# Designing a minibinder for an IPExxxVDY family protein

The target is an IPExxxVDY family protein from Chitinophagaceae, possibly a single domain of it. Its site combines a helix, neighbouring strands and the loops around them.

Target sequence: MSKHKLDMGDLTENFFEDTRLLGLVAPVSDYQLCWHLNNELRFNFRNNPDITIPLKKKNLDTIFYFTVSECREQYSALAHYLYNNHFKGEYLLPDMKKLDYIWLMKGDTVSDDFINNLVEMVTELSCVRMVVELNPGTMKHKGNLIF

Starting binder: MSEKERKALEELREEVQEARDSSELPDAEELAEFIVEAAEERADDLDELVLKRFKRSVERYAEYLVEEGYEDPEEAAEALYEIALFLIDEALAR

Predicted structure:
């Protein structure tokens, strides 16, 4: 008989090991944001219909499905995930309602220099009002980002 | 992060919160200047990049609020205070 259950806290912390996270204020649709990232900054974000985040709200029988756009760089283990923080009046991260998008970088180590350059480039996009690096250690609902 | 930087961020947070509680509400750009000046007073104790980004984010968010056309200055000021406090809390979480 196994007494070992996966601790959801351990799974959550393991998911965010060696990751970097950005929050964006960008009052445009995810399609429009991806268009700018792809055409101006040479990413290749695509909505991945196989990645959706089901979130059940406690007082409803409704499951909310949040979309995720994915970019994988050629010749790199690094994957980029762009989460829409909004769906039909609900938030993926309710403690971060001011953010429109969450950008997760996972799969390879991301240097401070890379982040610094990325923040500068993304901040200059006309559709982006603010970029901030997030710390998963203080995010109350970061478990909602796990897929 | 050094103990000096943490203390400077905590002092900045306190000053911004006290201003929020005082209910003296300039327009968003004047409020951004106040918040930026409060951060600059602590420049010797803050990481240079942290300070640069804080100032830029506050200024750009204030510009965004003006573009939204907030007619109620109390709503614009509250939004700017919330963003500034959020940014300080993210810096403290480093």
């Amino acid at each position: 008989m196994s007494k070992h259950k996966l601790d959801m806290g351990d799974l959550t912390e393991n998911f965010f090991e060696d990751t970097r996270l950005l929050g964006l204020v960008a009052p445009v649709s995810d399609y429009q944001l991806c268009w700018h990232l792809n055409n101006e900054l040479r990413f290749n974000f695509r909505n991945n219909p196989d990645i959706t985040i089901p979130l059940k709200k406690k007082n409803l029988d409704t499951i909310f499905y949040f979309t995720v756009s994915e970019c994988r760089e050629q010749y790199s283990a690094l994957a980029h995930y762009l989460y829409n923080n909004h769906f039909k009046g609900e938030y993926l991260l309710p403690d971060m309602k001011k953010l429109d998008y969450i950008w997760l970088m996972k799969g390879d180590t991301v240097s401070d220099d890379f982040i610094n350059n990325l923040v500068e480039m993304v901040t200059e996009l006309s559709c982006v009002r603010m970029v901030v690096e997030l710390n998963p250690g203080t995010m109350k609902h970061k478990g909602n980002l796990i897929f | 992060m050094s103990e000096k930087e943490r203390k400077a961020l905590e002092e900045l947070r306190e000053e911004v919160q006290e201003a929020r509680d005082s209910s003296e509400l300039p327009d968003a750009e004047e409020l951004a200047e106040f918040i930026v000046e409060a951060a600059e007073e602590r420049a010797d104790d803050l990481d240079e990049l942290v300070l640069k980004r804080f100032k830029r984010s506050v200024e750009r968010y204030a510009e965004y609020l003006v573009e939204e056309g907030y007619e109620d200055p109390e709503e614009a000021a509250e939004a700017l205070y919330e963003i500034a406090l959020f940014l300080i809390d993210e810096a403290l979480a480093r």

The 94-residue binder meets this site with its third and fourth helices. Each trial swaps binder residues in the best design so far, the parent, and every contact partner named belongs to the target. All structures and binding effects here are computed, not measured.

1. Leu49Ile and Lys52Arg change third-helix residues that graze Asn116 and Glu120, respectively. Compared with the parent, they produce equivalent predicted binding. Ile49 rests against Asn116, while Arg52 still only brushes Glu120. Both swaps preserve side-chain character, which may explain the indifference. The parent stays.

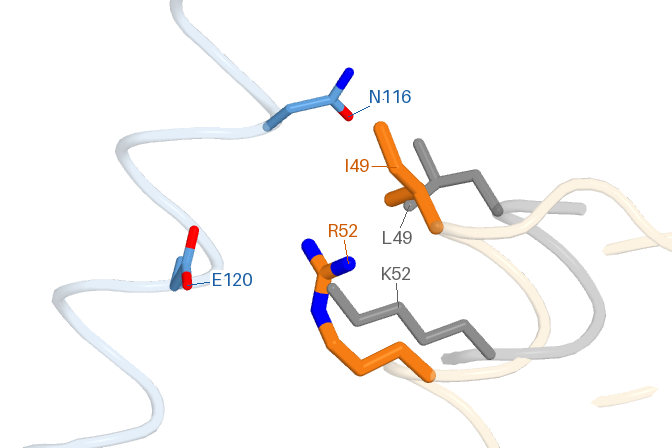
Leu49Ile and Lys52Arg near Asn116 and Glu120, with old side chains gray, new ones orange and target residues blue. In every panel, a dashed line is a polar contact in that particular model; a bond that most other predictions lack is treated as absent in the text.

2. Glu82Gln and Phe86Glu alter the fourth helix, where Glu82 forms a salt bridge with Lys98 and Phe86 lies against Leu99 and Val132. With these in place, the binder is predicted to underperform the parent badly. No reliable pose emerges. Losing a charge pair while putting a carboxylate on a greasy patch could be responsible.

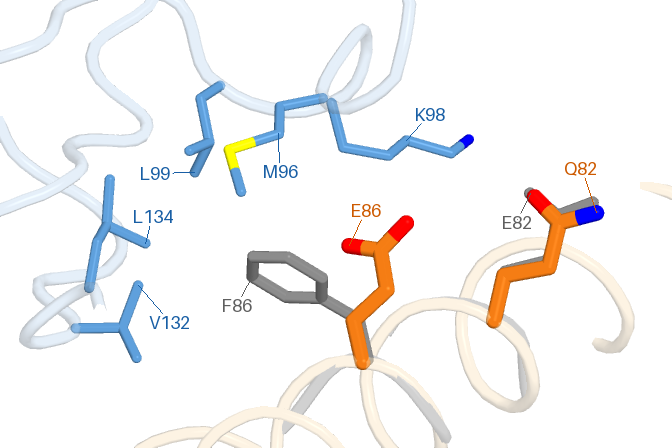
Phe86Glu and Glu82Gln, overlaid on the parent's pose, near Lys98, Leu99 and Val132.

3. Arg53Asn replaces a residue that hydrogen-bonds to Asn116 and touches Val119, and Glu82Trp replaces Lys98's partner. On this prediction, they would make binding much weaker. Asn53 bonds to the Val131 backbone instead, and Trp82 touches Lys98 without a complementary charge. Either loss could matter.

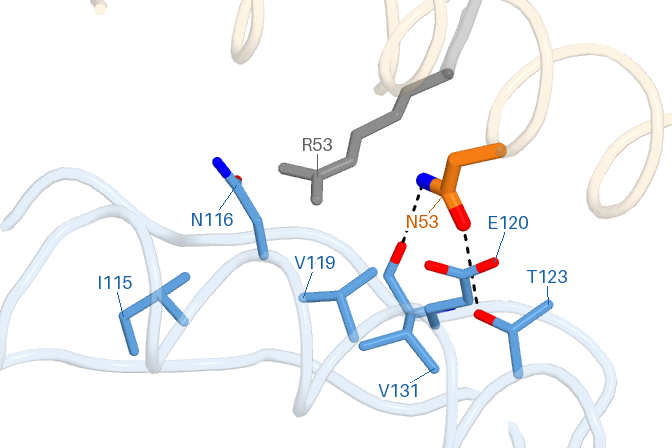
Arg53Asn with Asn116, Val119 and Val131.

4. Arg53Leu comes with Glu90Asp, shortening a residue that contacts Val132, Leu134 and the Asn135 backbone. The pair produces far looser predicted binding, and the placement is uncertain. Leucine's side chain cannot hydrogen-bond, and aspartate may lack the necessary reach.

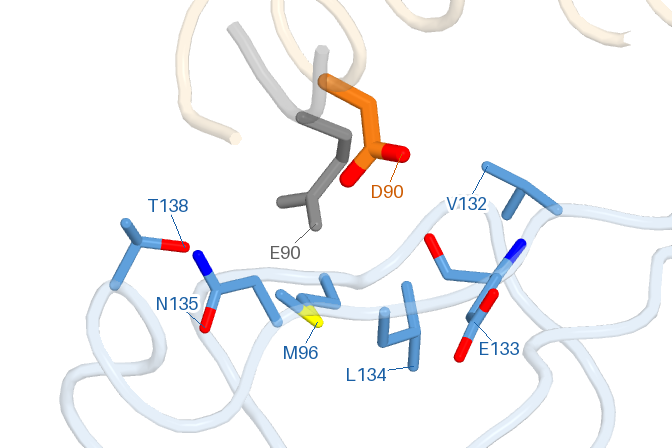
Glu90Asp near Val132, Leu134 and Asn135.

5. Arg53Leu and Glu82Ile put hydrophobic side chains at the positions facing Asn116 and Lys98. This binder is expected to fall far short of the parent. Leu53 keeps Val119 and Ile82 keeps Lys98, but their hydrogen bonds and salt bridge vanish, suggesting that nonpolar contact alone is a poor substitute.

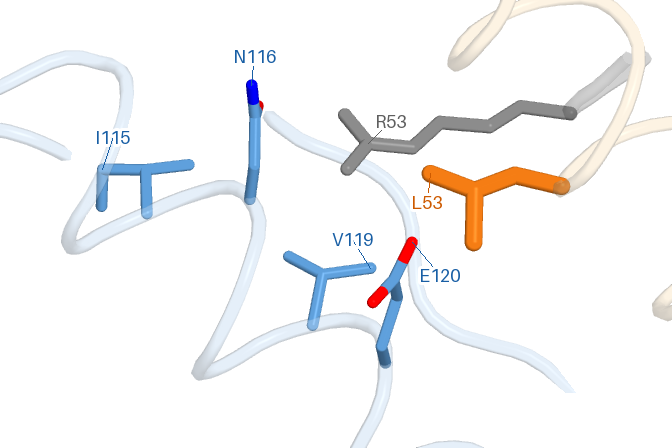
Arg53Leu near Asn116 and Val119.

6. Lys7Arg changes a first-helix residue with no lasting target contact, and Ser57Ala trims one touching Met130. These would make binding weaker, by the prediction. Ala57 still touches Met130 and Arg7 stays uninvolved, so their own contacts offer no explanation, although Arg53 loses part of its hold on Asn116 and Val119.

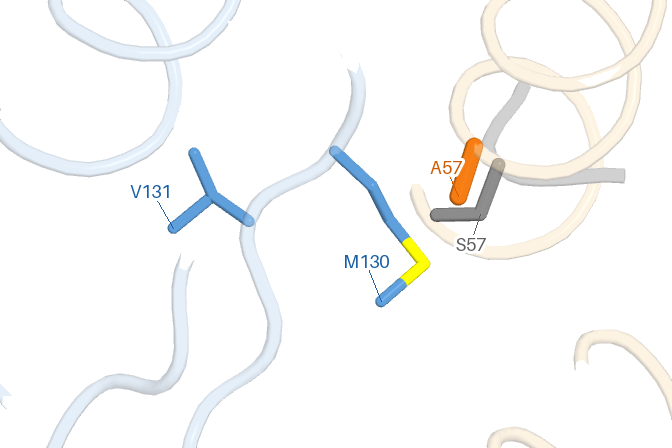
Ser57Ala beside Met130 and Val131.

7. Arg53Tyr and Ser57Leu bring an aromatic ring to the Asn116 contact and a larger side chain to Met130. They produce much looser modelled binding, with no dependable pose. Crowding is plausible, as is the loss of arginine's hydrogen bonds.

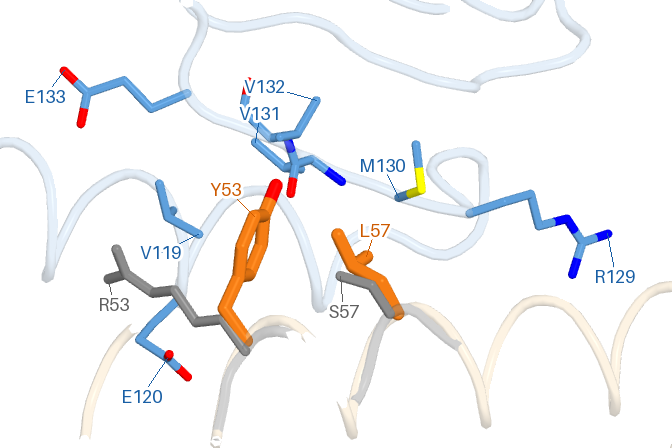
Arg53Tyr and Ser57Leu, overlaid on the parent's pose, near Val119 and Met130.

8. Leu46Ile changes a loop residue with no steady contact, Lys52Arg one grazing Glu120, and Glu90Gln one against Val132, Leu134 and Asn135. With all three, the binder is predicted to outperform the parent, and replaces it. Gln90 keeps those partners and adds a hydrogen bond to Thr138, while Ile46 and Arg52 make no steady contact. A neutral amide may suit this partly hydrophobic patch better than a charge, though the swap is not isolated.

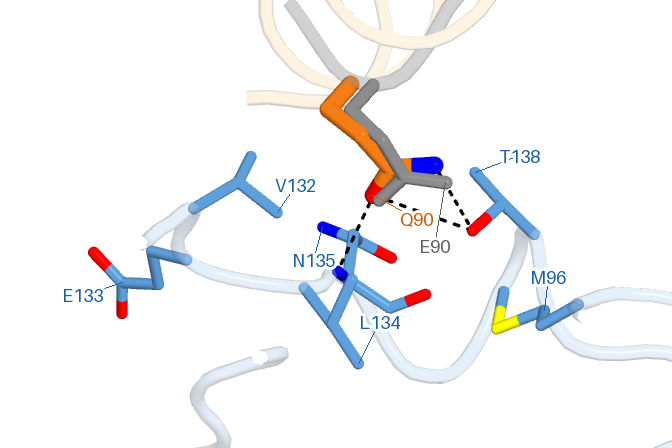
Glu90Gln with Val132, Leu134, Asn135 and Thr138.

9. Leu49Ile changes a residue now resting on Asn116, alongside Gly69Val, which has no steady target contact. On this prediction, they would make binding stronger, and both carry forward. Ile49 keeps Asn116, Val69 stays off the target, and salt bridges from Glu67 and Glu82 actually disappear. The contacts do not explain the gain.

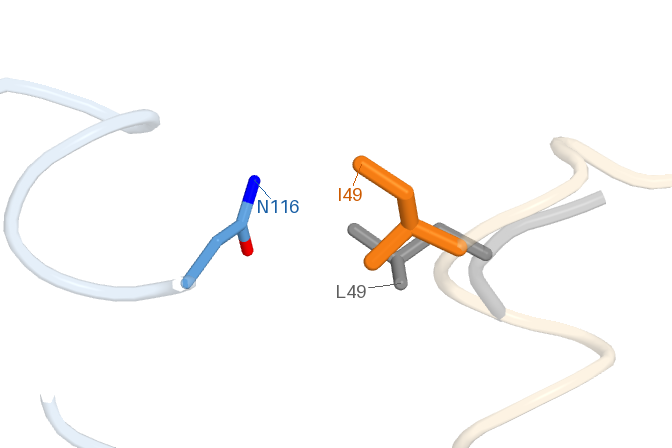
Leu49Ile beside Asn116.

10. Glu68Trp replaces a residue now salt-bridged to Arg129, and Gln90Ile replaces the hydrogen-bond partner of Asn135 and Thr138. They produce far looser predicted binding. Trp68 leaves the target, while Ile90 touches Met96, Val132 and Leu134 but loses the hydrogen bonds. The missing polar links are a likely cause.

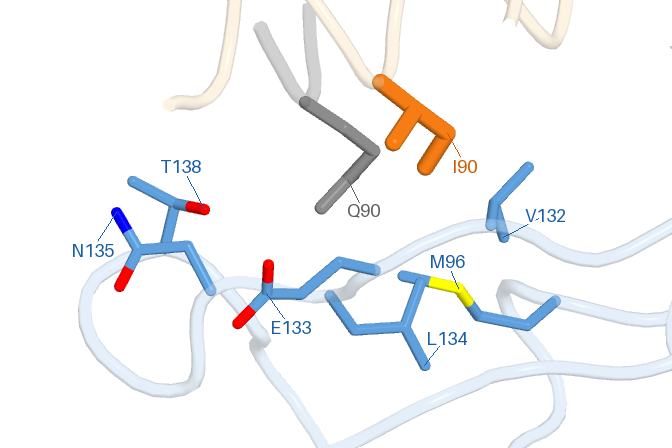
Gln90Ile among Met96, Val132, Leu134, Asn135 and Thr138.

11. Arg53Lys alters the contact with Asn116 and Val119, while Tyr61Trp enlarges a ring lying on Val25 and Met130. The binder is predicted to trail the parent by a wide margin, and its position is unresolved. Lysine keeps the charge but lacks arginine's flat hydrogen-bonding group, and tryptophan may simply not fit.

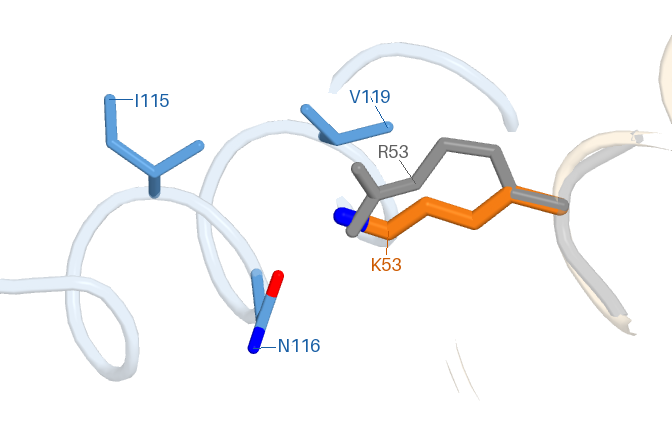
Arg53Lys, overlaid on the parent's pose, near Asn116 and Val119.

12. Arg53Trp and Tyr61Leu revisit those positions, joined by Tyr64Val, whose original ring covers Val25, Pro27 and Arg129. These would make modelled binding much weaker. The binder docks differently: Trp53 meets Glu133, Leu134 and Asn135, Leu61 skims Val131, and Val64 meets Glu120 and Thr123. The original trio probably helps set the orientation.

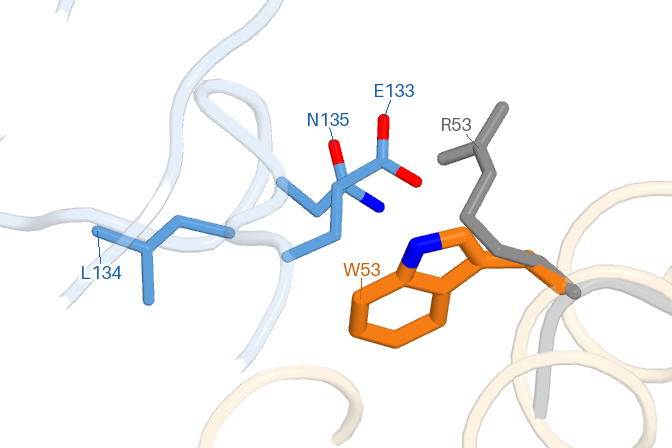
Arg53Trp near Glu133, Leu134 and Asn135, with the parent overlaid on the new pose.

13. Arg20Val changes a first-helix residue off the interface, and Ser57Ala again trims the contact with Met130. Predicted binding is about equivalent, so the parent stays. Val20 makes no steady contact and Ala57 keeps Met130. Given trial 6, alanine seems tolerable in some backgrounds, with no sign of benefit.

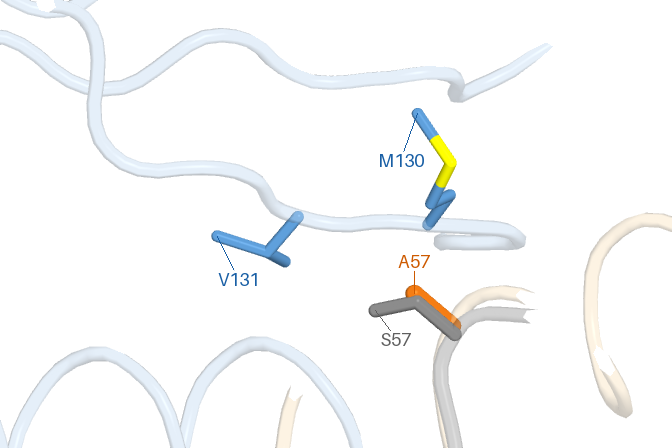
Ser57Ala next to Met130 and Val131.

14. Ala79Asp changes a fourth-helix residue with no steady contact, and Ile83Met one touching Lys98 and Met130. With both in place, the binder is expected to outperform the parent, and succeeds it. Asp79 forms a salt bridge with Lys98, Glu82 regains its own, and Met83 keeps both partners. Surrounding the lysine with acids plausibly helps, though methionine's flexibility may contribute.

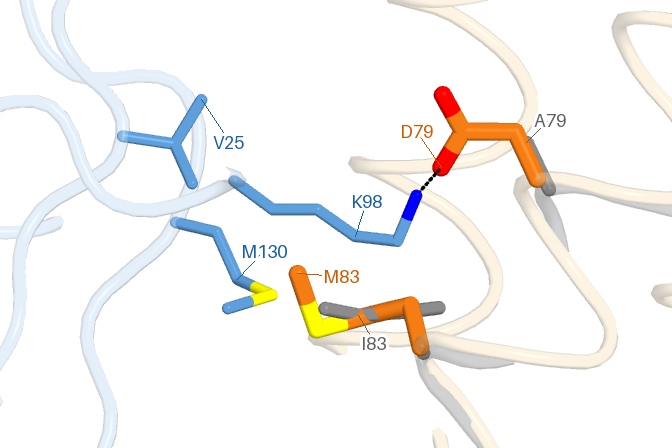
Ile83Met and Ala79Asp with Val25, Lys98 and Met130.

15. Arg60Ile replaces a residue bonded to the backbone of Thr123, Val128 and Arg129. It comes with Tyr64Arg, at the Val25 and Pro27 patch, and Gln90Met, by Asn135 and Thr138. Together they would make predicted binding far weaker. Ile60 merely touches Thr123, Arg64 turns to the Leu125 and Val128 backbone, and Met90 lies on Met96 and Val132. Lost hydrogen bonds at 60 and 90 and the missing ring could all contribute.

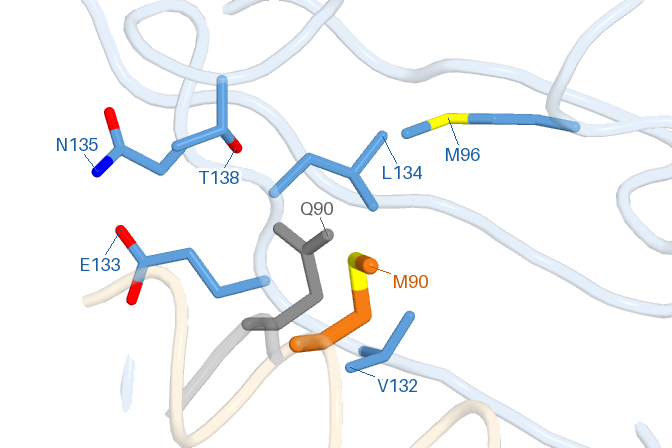
Gln90Met among Met96, Val132, Asn135 and Thr138.

16. Glu68Leu and Asp79Trp replace the acids paired with Arg129 and Lys98. They produce looser predicted binding. Leu68 has no lasting contact, and Trp79 touches Lys98 without a salt bridge. Glu67 takes over at Arg129, perhaps cushioning the loss.

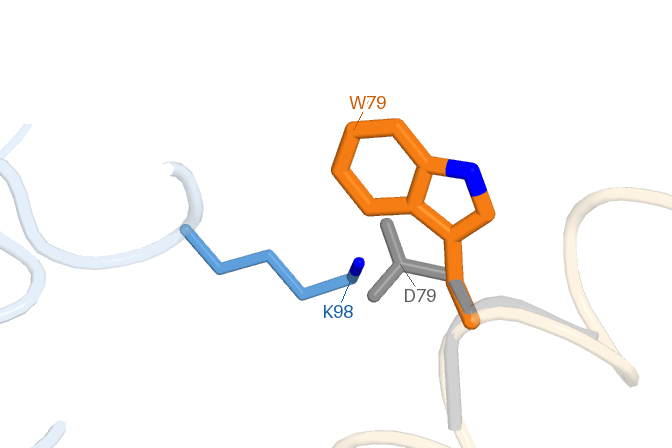
Asp79Trp beside Lys98.

The best design comes from trial 14 and carries Leu46Ile, Leu49Ile, Lys52Arg, Gly69Val, Ala79Asp, Ile83Met and Glu90Gln. It is predicted to bind far better than the start, with a confidently modelled interface.

Final binder: MSEKERKALEELREEVQEARDSSELPDAEELAEFIVEAAEERADDIDEIVLRRFKRSVERYAEYLVEEVYEDPEEAAEDLYEMALFLIDQALAR

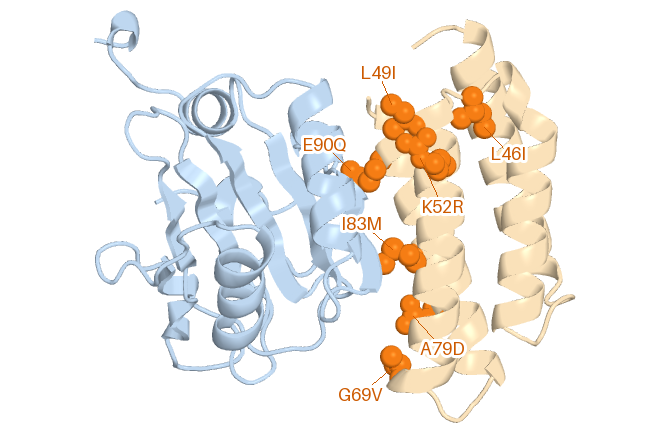
The final complex, with the target pale blue, the binder pale orange and side chains that differ from the start as orange spheres.

## What this target wants

Swaps were always tested in groups, so individual preferences are inferences. On the binder's third helix, the predictions favor arginine at 53, bonding to the target's Asn116; every variant replacing it scores far worse. They also favor arginine at 60 for backbone hydrogen bonds, a small residue at 57, and tyrosines at 61 and 64 over the target's Val25, Pro27 and Met130.

On the fourth helix, they favor hydrophobic Met83, Phe86 and Leu87 against the patch around the target's Met130, Val132 and Leu134, with glutamine at 90 reaching Asn135 and Thr138. Around this core, the favored charges are complementary: binder acids at 79 and 82 for Lys98 and at 68 for Arg129, and binder arginines at 52 and 56 for Glu120 and Glu124.

The predictions argue against trading these polar links for hydrophobic bulk, placing a charge at 86, or resizing the tyrosines.